# Exploring an antibody interface with an MqsA family antitoxin

The starting design is an antibody Fv modelled against a type II toxin-antitoxin system MqsA family antitoxin from the Telluria group. Every structure and outcome here is a computer prediction, not a measurement.

Target: MDGKQKPPSSSDSTTSPSSSSPSTLFDARCAYCGEAGLEVRRVTRHFGRNEHLLLIENIPLYHCPHCAADYFSAQTMHEIERIKSQRLTLAVPRSVPIAEFRS

Starting design: VH: QVQLKESGPGLVQPSQTLSLTCTVSGFSLTDNGVNWVRQATGRGLEWMGGVLPLGITKYNSALKSRLTITRDTSKSQVFLKMHSLQSEDTATYYCARREIDDDGFLIGFDAWGQGTTVTVSS VL: DIQMTQSPASLSASLGETVTIECRASEDTKGFLAWYQQKPGKSPQLLIYNAAFLYTGVPSRFSGSGSGTQYSLKINSLQSEDVASYFCQHYFFVPLTFGGGTKLELK

A model of the two together, with the target as the first chain:
């Protein structure tokens, strides 16, 4: 069932606040606007659909408070693709309850 | 579907002001930046400047003294105004979208307008 | 400012050959490196972003590689529709600069 659950690849901003520790900055400048003060957030993202759904947790996302851009470093983007390609060895299967919305 | 289209005069005289409009559809100017890039015949591409989603503008330092980029988000339009035109400003002018996708991947200029050719002749 | 140096400026190759275009940056681009194709009379089109990610709809005979300051675009099994100019570009913050271009022609 497609509406058995959700979604294909889409962003989910569930994060752990432990990334609020102040010392880690990607190059200090935002890759989009160039201003200093990048923040690091830890996020969960999902990819694929149905029985091919993959969740990747604890991904470092850069947030620029100046221009509001949210983006991954190039290294993080490559690691996401590596995890996707090696999911059979890198992911731990888990049961997920699924509910269908009814109005 | 994402589209950008440049419009403006094709022929201008030296010392005049160039005014170009980039009309976009398929995305919101509050979500993506739009940049101006020009190309003189047989030459490379030169980034001129752009406007970011929050209205922040950035300019190529070589052009900054005579270049202004503005936008009207309700009309989905970005404007370029460049004063004191010279023959070296003869080029094709493009507007292009700078994208961050829904996953957070920075993608360069993933959509370009057709370009509009501007000739500066005495 | 990051200067982009592209080589060769022009090249000729036969159908079916593999060609490689080089791009060097004066500073680390942090992996934010793109390649564009521009056919005569047309606007540029994105081929590769993040140094090695193929943009949607781009044939798999195109590939990108590199990191830091050195990047390459490879075209395997050259086709006649690949006759174009190719530009590298960094997009690690402004000014966004392009390489000088490589004009690819058939022999």
């Amino acid at each position: 069932m497609d509406g058995k659950q959700k979604p294909p690849s889409s962003s989910d901003s569930t994060t752990s606040p432990s990334s609020s520790s102040p010392s880690t900055l990607f190059d200090a400048r935002c890759a989009y606007c160039g201003e200093a003060g990048l923040e690091v957030r830890r996020v969960t993202r999902h990819f694929g659909r149905n029985e091919h759904l993959l969740l990747i947790e604890n991904i470092p996302l850069y947030h620029c408070p100046h221009c509001a851009a949210d983006y991954f470093s190039a290294q993080t983007m490559h690691e996401i693709e590596r995890i996707k390609s090696q999911r059979l060895t890198l992911a731990v299967p888990r049961s997920v309850p699924i509910a269908e919305f009814r109005s | 579907q994402v589209q950008l289209k440049e419009s403006g005069p094709g022929l201008v005289q030296p010392s005049q002001t160039l005014s170009l409009t980039c009309t976009v559809s398929g995305f919101s100017l509050t979500d993506n930046g739009v940049n101006w890039v020009r190309q003189a015949t047989g030459r490379g591409l030169e980034w001129m400047g752009g406007v970011l989603p929050l209205g922040i503008t950035k300019y190529n330092s070589a052009l900054k003294s005579r270049l202004t980029i503005t936008r009207d988000t309700s009309k989905s339009q970005v404007f370029l105004k460049m004063h004191s035109l010279q023959s070296e400003d003869t080029a094709t002018y493009y507007c292009a979208r700078r994208e961050i996708d829904d996953d957070g991947f920075l993608i360069g200029f993933d959509a370009w307008g057709q370009g509009t050719t501007v000739t500066v002749s005495s | 400012d990051i200067q982009m140096t592209q080589s060769p400026a022009s090249l000729s190759a036969s159908l079916g050959e593999t060609v490689t275009i080089e791009c060097r940056a004066s500073e680390d681009t942090k992996g934010f490196l793109a390649w564009y194709q521009q056919k005569p009379g047309k606007s540029p089109q994105l081929l590769i972003y993040n140094a090695a990610f193929l943009y949607t709809g781009v044939p798999s005979r195109f590939s990108g590689s590199g990191s830091g300051t050195q990047y390459s675009l490879k075209i395997n099994s050259l086709q006649s529709e690949d006759v174009a100019s190719y530009f590298c570009q960094h997009y690690f913050f402004v000014p966004l600069t392009f390489g000088g271009g490589t004009k690819l022609e058939l022999k």

Numbering runs sequentially along each chain. Antibody residues are marked VH or VL, and unmarked residues belong to the target.

VH CDR-H2 lies against Tyr32, Cys33 and Cys67, with VH Lys58 forming a salt bridge to Glu35. CDR-H3 stretches from Tyr32 past Tyr71 and Phe72 to a helix bearing Met77. VL meets that helix and the loop around Ala31.

## 1. VH 98 and VL 32

Q: What comes of methionine in place of VH Arg98 and tyrosine in place of VL Phe32?

A: Predicted binding is weaker than for the starting design, which remains the incumbent. Methionine still packs on Tyr32 but cannot make arginine's side-chain hydrogen bonds to the Ala31 and Tyr32 backbone. The tyrosine bonds to Asp27 but leaves Met77, and CDR-L3 loosens around Ala31.

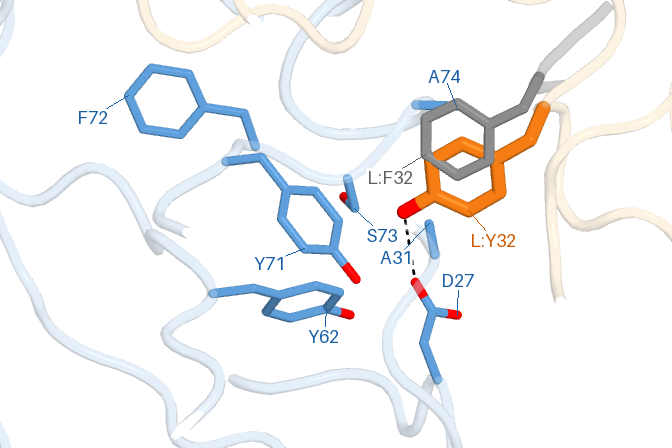
Tyrosine (orange) in place of VL Phe32 (gray), with target residues in blue, including Asp27, Ala31 and Tyr71. Each close-up shows one of several predicted models, with close polar atoms joined by dashes; only those that persist from model to model count as bonds in the text.

## 2. VH 103 and VL 92

Q: How does lysine fare in place of both VH Asp103 and VL Phe92?

A: It gives stronger predicted binding, and this mutant becomes the incumbent. The pose shifts. Where aspartate only grazed the target, VH Lys103 packs on Arg45 and Phe47 and hydrogen-bonds with Arg45 and His46. VL Lys92 gives up packing on Ala31, while VL Val94 gains a backbone bond to Arg29. Removing an acid near this strand may help, but neither mutation is tested alone.

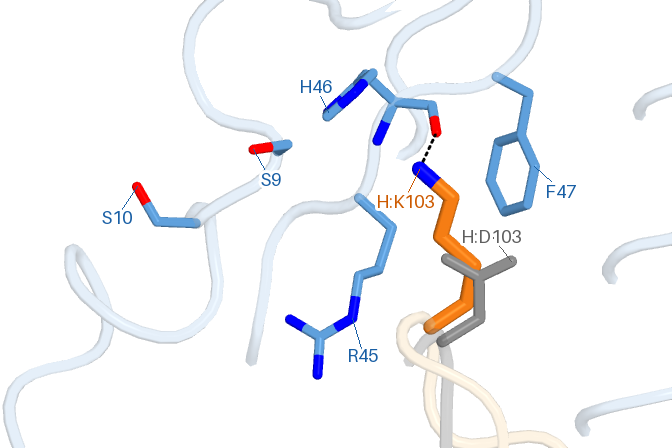
Lysine in place of VH Asp103, with Arg45, His46 and Phe47.

## 3. VH 98, VL 50 and VL 93

Q: What about aspartate in place of both VH Arg98 and VL Asn50, with isoleucine in place of VL Phe93?

A: Predicted binding is far weaker, and no reliable pose emerges. In the incumbent, the arginine and asparagine donate hydrogen bonds to the Ala31 and Ala74 backbone, respectively, and the phenylalanine rests on Arg29. Aspartate's side chain cannot donate such bonds, which may contribute.

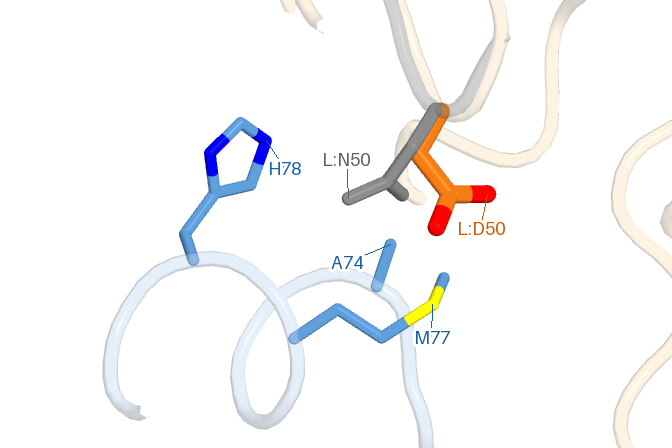
Aspartate in place of VL Asn50, overlaid on the earlier pose with Ala74, Met77 and His78.

## 4. VH 52, VH 58 and VL 32

Q: Suppose we put phenylalanine in place of VH Leu52, leucine in place of VH Lys58 and glutamate in place of VL Phe32?

A: The mutant is predicted to bind much more weakly, and its placement is uncertain. It removes the lysine that pairs with Glu35, enlarges the side chain against Cys33 and Cys67, and puts charge where a ring met Tyr71 and Met77. Any of these could be costly.

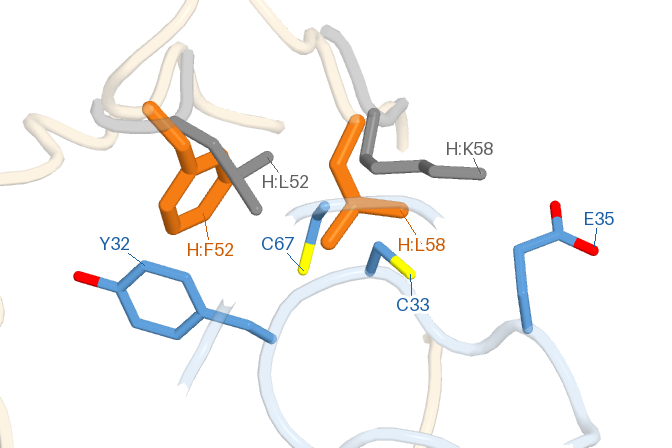
Phenylalanine in place of VH Leu52 and leucine in place of VH Lys58, overlaid on the earlier pose with Tyr32, Cys33, Glu35 and Cys67.

## 5. VL 31, 53 and 91

Q: What follows from arginine in place of VL Gly31, tryptophan in place of VL Phe53 and phenylalanine in place of VL Tyr91?

A: Much weaker predicted binding. Tryptophan keeps the old contacts with Met77, His78 and Glu81, and the other two positions still only brush the target. However, VL Phe32 slips off Ala74 and Met77, and VL Asn50 loses its bond to Ala74. Added bulk may disturb the fit against the helix.

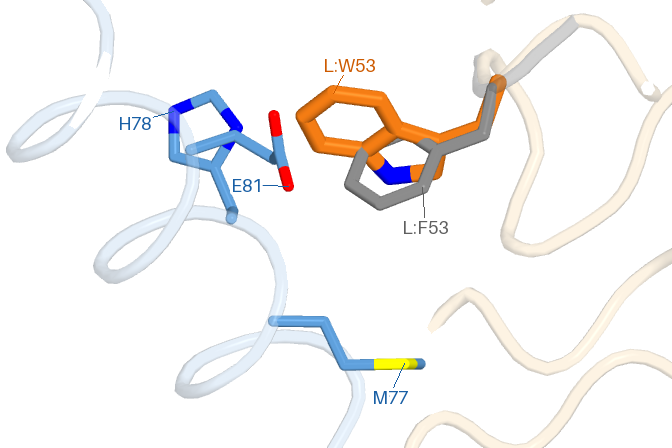
Tryptophan in place of VL Phe53, with Met77, His78 and Glu81.

## 6. VH 32, VH 33 and VL 32

Q: What happens with aspartate in place of VH Asn32, tyrosine in place of VH Gly33 and tryptophan in place of VL Phe32?

A: Predicted binding is essentially unchanged, so the incumbent stays. The aspartate reaches Lys4, and the tyrosine packs on Tyr32 and bonds to its backbone. Tryptophan trades Met77 for Tyr62. Larger rings seem to fit here without a net benefit.

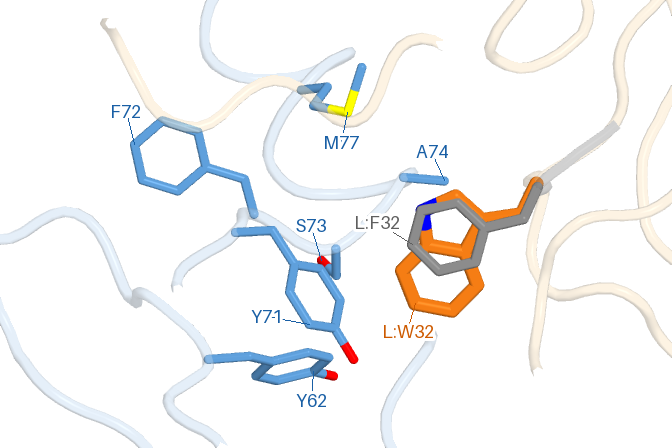
Tryptophan in place of VL Phe32, with Tyr62, Tyr71 and Met77.

## 7. VH 100, VH 103 and VL 50

Q: How about leucine in place of VH Ile100, histidine in place of VH Lys103 and tyrosine in place of VL Asn50?

A: The mutant roughly matches the incumbent in predicted binding and is set aside. Leucine exchanges Tyr32 for Ala69 and Asp70 while keeping Tyr71. Histidine retains only the backbone bond to Arg45, and tyrosine bonds to the backbone of Phe72 instead of Ala74. Gains and losses may cancel.

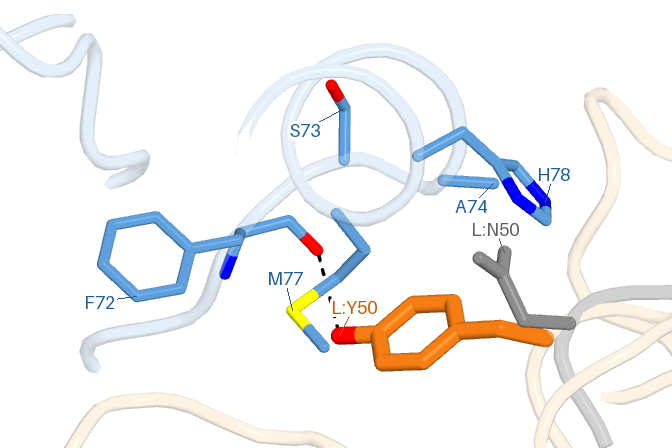
Tyrosine in place of VL Asn50, with Phe72, Ala74, Met77 and His78.

## 8. VH 32 and 53

Q: What is the effect of tyrosine in place of VH Asn32 and glutamate in place of VH Pro53?

A: Predicted binding becomes far weaker. The new tyrosine hardly meets the target, while glutamate adds a hydrogen bond to Tyr32 and packing on Lys4 and Gln5. VL Phe32 loses Met77. The contacts do not readily explain the drop, though proline may help hold CDR-H2 in shape.

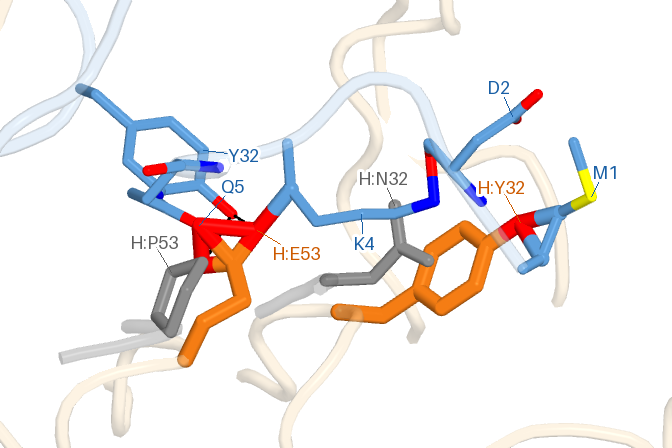
Glutamate in place of VH Pro53 and tyrosine in place of VH Asn32, with Lys4, Gln5 and Tyr32.

## 9. VH 103 and VL 32

Q: And tyrosine in place of both VH Lys103 and VL Phe32?

A: Predicted binding holds about level, leaving the incumbent in place. VH Tyr103 abandons the Arg45 strand, and VL Tyr32 exchanges Tyr71 and Met77 for Ala31. Meanwhile, VH Arg98 regains a bond to Tyr32 and VL Tyr49 picks up Met77. The lysine's contacts therefore appear dispensable in this combination.

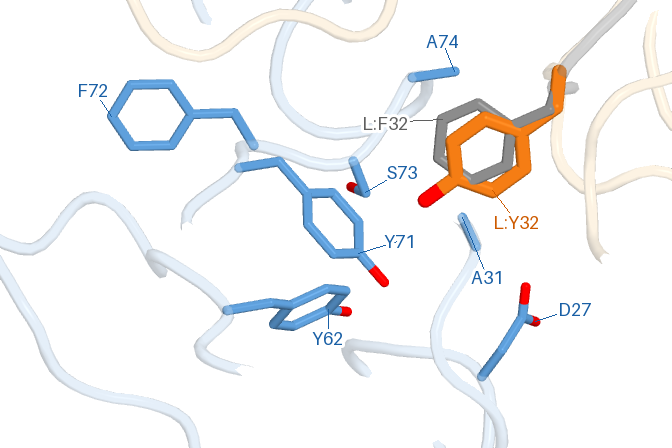
Tyrosine in place of VL Phe32, with Ala31, Ser73 and Ala74.

## 10. VH 33, 98 and 109

Q: What does lysine in place of VH Gly33 do, alongside methionine in place of both VH Arg98 and VH Phe109?

A: Predicted binding is stronger, making this the new incumbent. Lysine packs on Tyr32 and bonds to its backbone, which glycine could reach only through its own main chain. VH Met98 keeps the Tyr32 packing but loses the bond to Ala31, and VH 109 still makes no steady contact. The same VH Met98 appeared in mutant 1, so context seems to matter: lysine may compensate for the missing arginine.

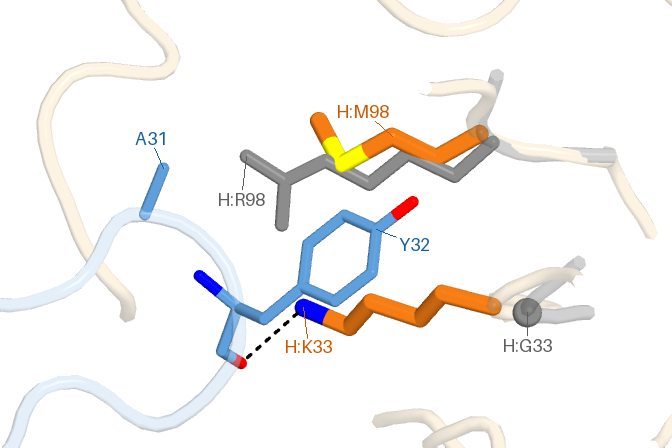
Methionine in place of VH Arg98 and lysine in place of VH Gly33, with Ala31 and Tyr32.

## 11. VH 104 and VL 32

Q: Where do serine in place of VH Gly104 and leucine in place of VL Phe32 lead?

A: To weaker predicted binding. Serine keeps the backbone bond to Phe72 and adds one to Arg45, but neighbouring VH Lys103 loses Arg45. Leucine touches only Ala74, suggesting that it cannot cover the surface a ring does.

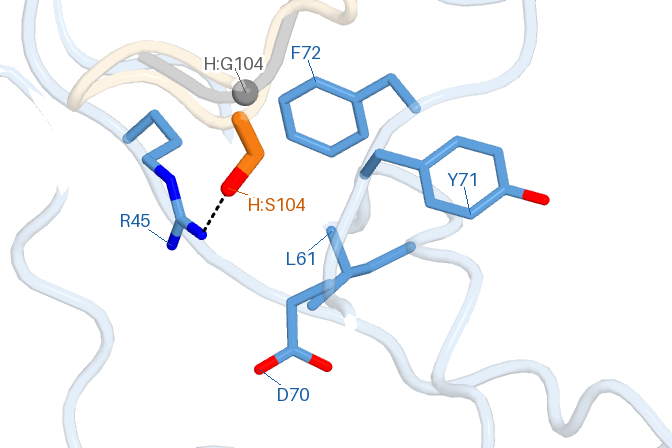
Serine in place of VH Gly104, with Arg45 and Phe72.

## 12. VH 106, VL 91 and VL 94

Q: What results from proline in place of VH Leu106, lysine in place of VL Tyr91 and threonine in place of VL Val94?

A: The predicted binding is much weaker. Locally, little changes: proline keeps Tyr71 and adds Met77, lysine only skims Ala31, and threonine preserves the backbone bond to Arg29. Yet VH Lys33, VH Pro53 and VH Met98 all lose contacts with Tyr32, perhaps because the loops are reshaped.

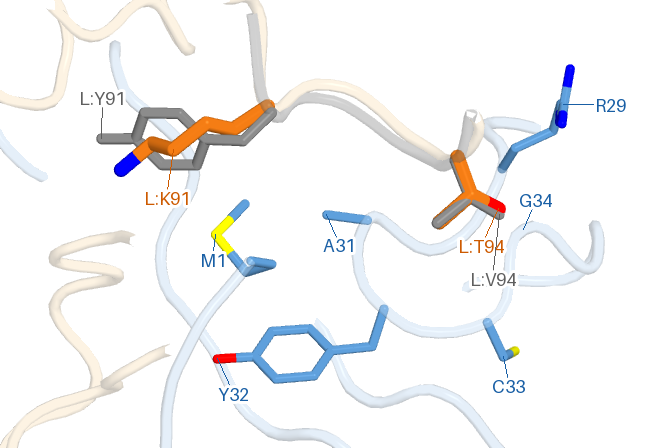
Threonine in place of VL Val94 and lysine in place of VL Tyr91, with Arg29, Ala31 and Tyr32, and the old binder overlaid on the new pose.

## 13. VH 54 and 100

Q: How do threonine in place of VH Leu54 and glutamate in place of VH Ile100 perform?

A: Predicted binding falls sharply. Threonine scarcely reaches Cys67, and glutamate loses isoleucine's packing on Tyr32, Asp70 and Tyr71. A negative charge probably suits neither those rings nor the nearby aspartate.

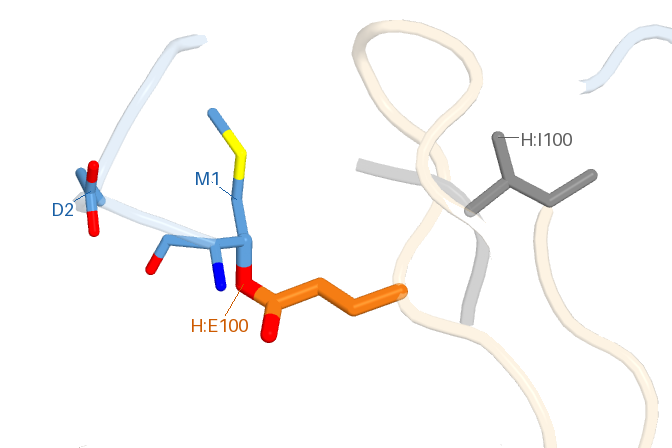
Glutamate in place of VH Ile100, with Met1 and Asp2, and the old binder overlaid on the new pose.

## 14. VH 33 and VL 92

Q: What if we use leucine in place of VH Lys33 and isoleucine in place of VL Lys92?

A: Predicted binding weakens. Leucine still packs on Tyr32 but has no side-chain donor for its backbone, while VL 92 remains at the fringe. The missing bond is a plausible cause, though the mutations are not separated.

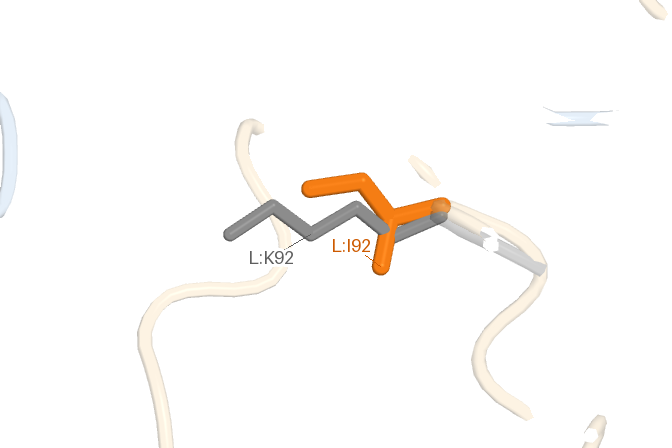
Isoleucine in place of VL Lys92, with the old binder overlaid on the new pose and no target residue near enough to draw.

## 15. VH 99 and 108

Q: What comes of histidine in place of VH Glu99 and proline in place of VH Gly108?

A: This mutant has stronger predicted binding and takes over as incumbent. Neither position makes much contact before or after. Instead, VH Ile100 adds packing on Ala69 and a backbone bond to Tyr32, as VH Met98 loses its own. The effect is probably indirect, perhaps through a stiffer CDR-H3 or the removal of a negative charge.

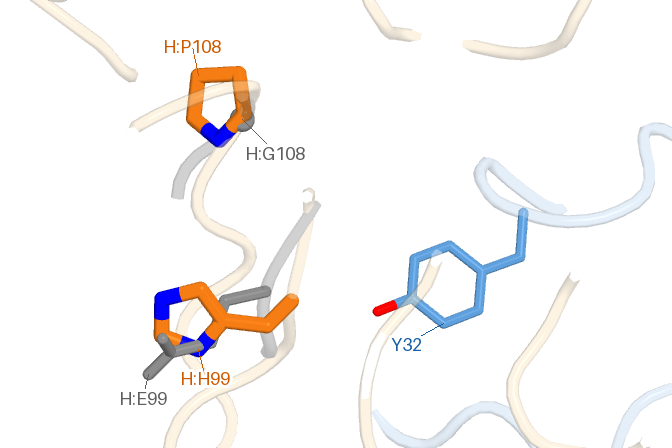
Histidine in place of VH Glu99 and proline in place of VH Gly108, with Tyr32.

## 16. VH 104 and VL 91

Q: What about alanine in place of VH Gly104 and phenylalanine in place of VL Tyr91?

A: Weaker binding is predicted. Alanine keeps the Phe72 backbone bond and adds packing there, while VL 91 stays peripheral. As with serine, VH Lys103 loses its bond to Arg45, and VL Asn50 also loses bonds to the helix. Even a methyl group may shift the loop.

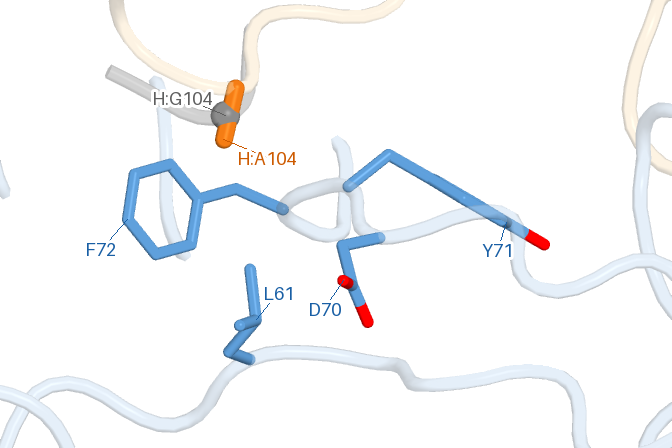
Alanine in place of VH Gly104, with Asp70, Tyr71 and Phe72.

## 17. VH 100, VH 104 and VL 31

Q: What happens with glycine in place of VH Ile100, methionine in place of VH Gly104 and valine in place of VL Gly31?

A: Predicted binding is weaker. Methionine adds packing on Arg45, Leu61, Asp70 and Phe72, and valine on Ala74 and Gln75. Glycine, however, loses all of isoleucine's steady contacts, and CDR-H2 loosens from Tyr32 and Cys67. The new contacts apparently cannot make up for those losses.

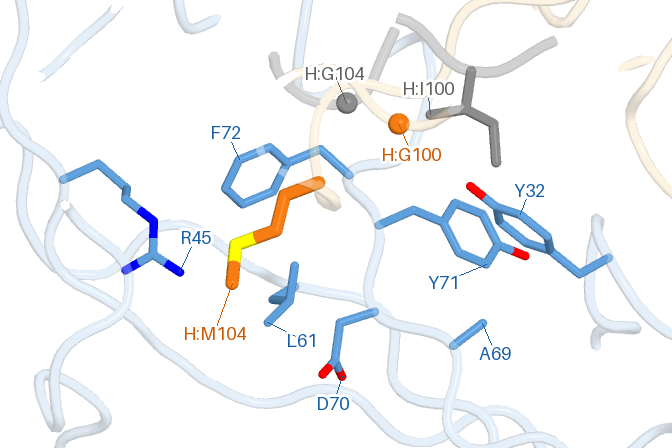
Methionine in place of VH Gly104 and glycine in place of VH Ile100, with Tyr32, Arg45, Leu61 and Phe72.

## 18. VH 52 and 100

Q: How do glutamine in place of VH Leu52 and aspartate in place of VH Ile100 fare?

A: Predicted binding is far weaker. Both hydrogen-bond with Tyr32, but glutamine leaves Cys33 and Cys67, and aspartate gives up the packing on Tyr32, Ala69, Asp70 and Tyr71. Polar bonds seem a poor exchange for hydrophobic cover here.

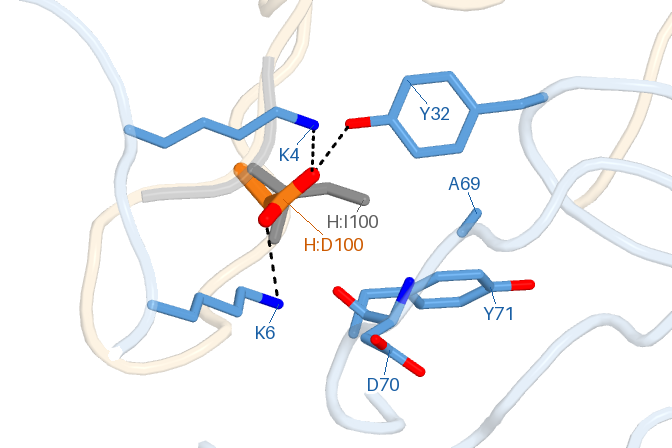
Aspartate in place of VH Ile100, with Tyr32, Ala69, Asp70 and Tyr71.

## What this target wants

The best design is mutant 15, with far stronger predicted binding than the start and a confidently modelled interface. It carries VH Lys33, VH Met98, VH His99, VH Lys103, VH Pro108, VH Met109 and VL Lys92.

Final design: VH: QVQLKESGPGLVQPSQTLSLTCTVSGFSLTDNKVNWVRQATGRGLEWMGGVLPLGITKYNSALKSRLTITRDTSKSQVFLKMHSLQSEDTATYYCARMHIDDKGFLIPMDAWGQGTTVTVSS VL: DIQMTQSPASLSASLGETVTIECRASEDTKGFLAWYQQKPGKSPQLLIYNAAFLYTGVPSRFSGSGSGTQYSLKINSLQSEDVASYFCQHYKFVPLTFGGGTKLELK

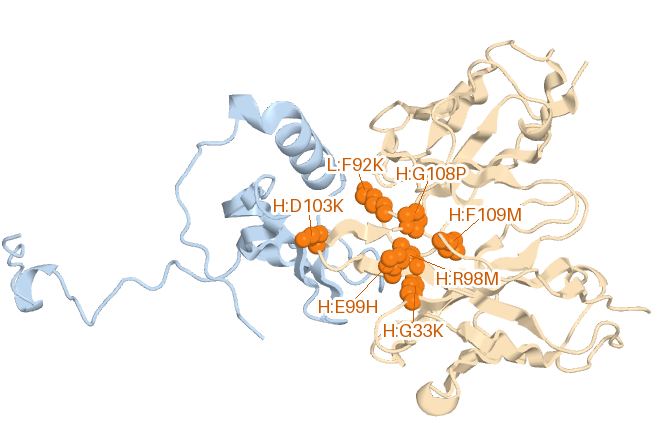
The final complex, with the target pale blue, the binder pale orange and side chains that differ from the start as orange spheres.

Because the mutations come in groups, preferences at single positions are inferences. The predictions favor enclosing Tyr32 with nonpolar side chains at VH 52, 53, 98 and 100, plus a hydrogen-bond donor at VH 33. They also favor keeping the CDR-H2 leucines against Cys67 and VH Lys58 beside Glu35.

Along the strands, the favored arrangement has glycine at VH 104 bonding to the Phe72 backbone, followed by hydrophobic VH Phe105 and VH Leu106. Lysine at VH 103 reaches the Arg45 strand, though histidine and tyrosine appear tolerated. Toward the helix, the predictions favor an aromatic ring at VL 32, with VL Asn50 and VL Phe53 retained.

They argue against acids or glycine at VH 100, side chains at VH 104, polar replacements for the CDR-H2 leucines, and gaining outer contacts at the expense of the packing around Tyr32.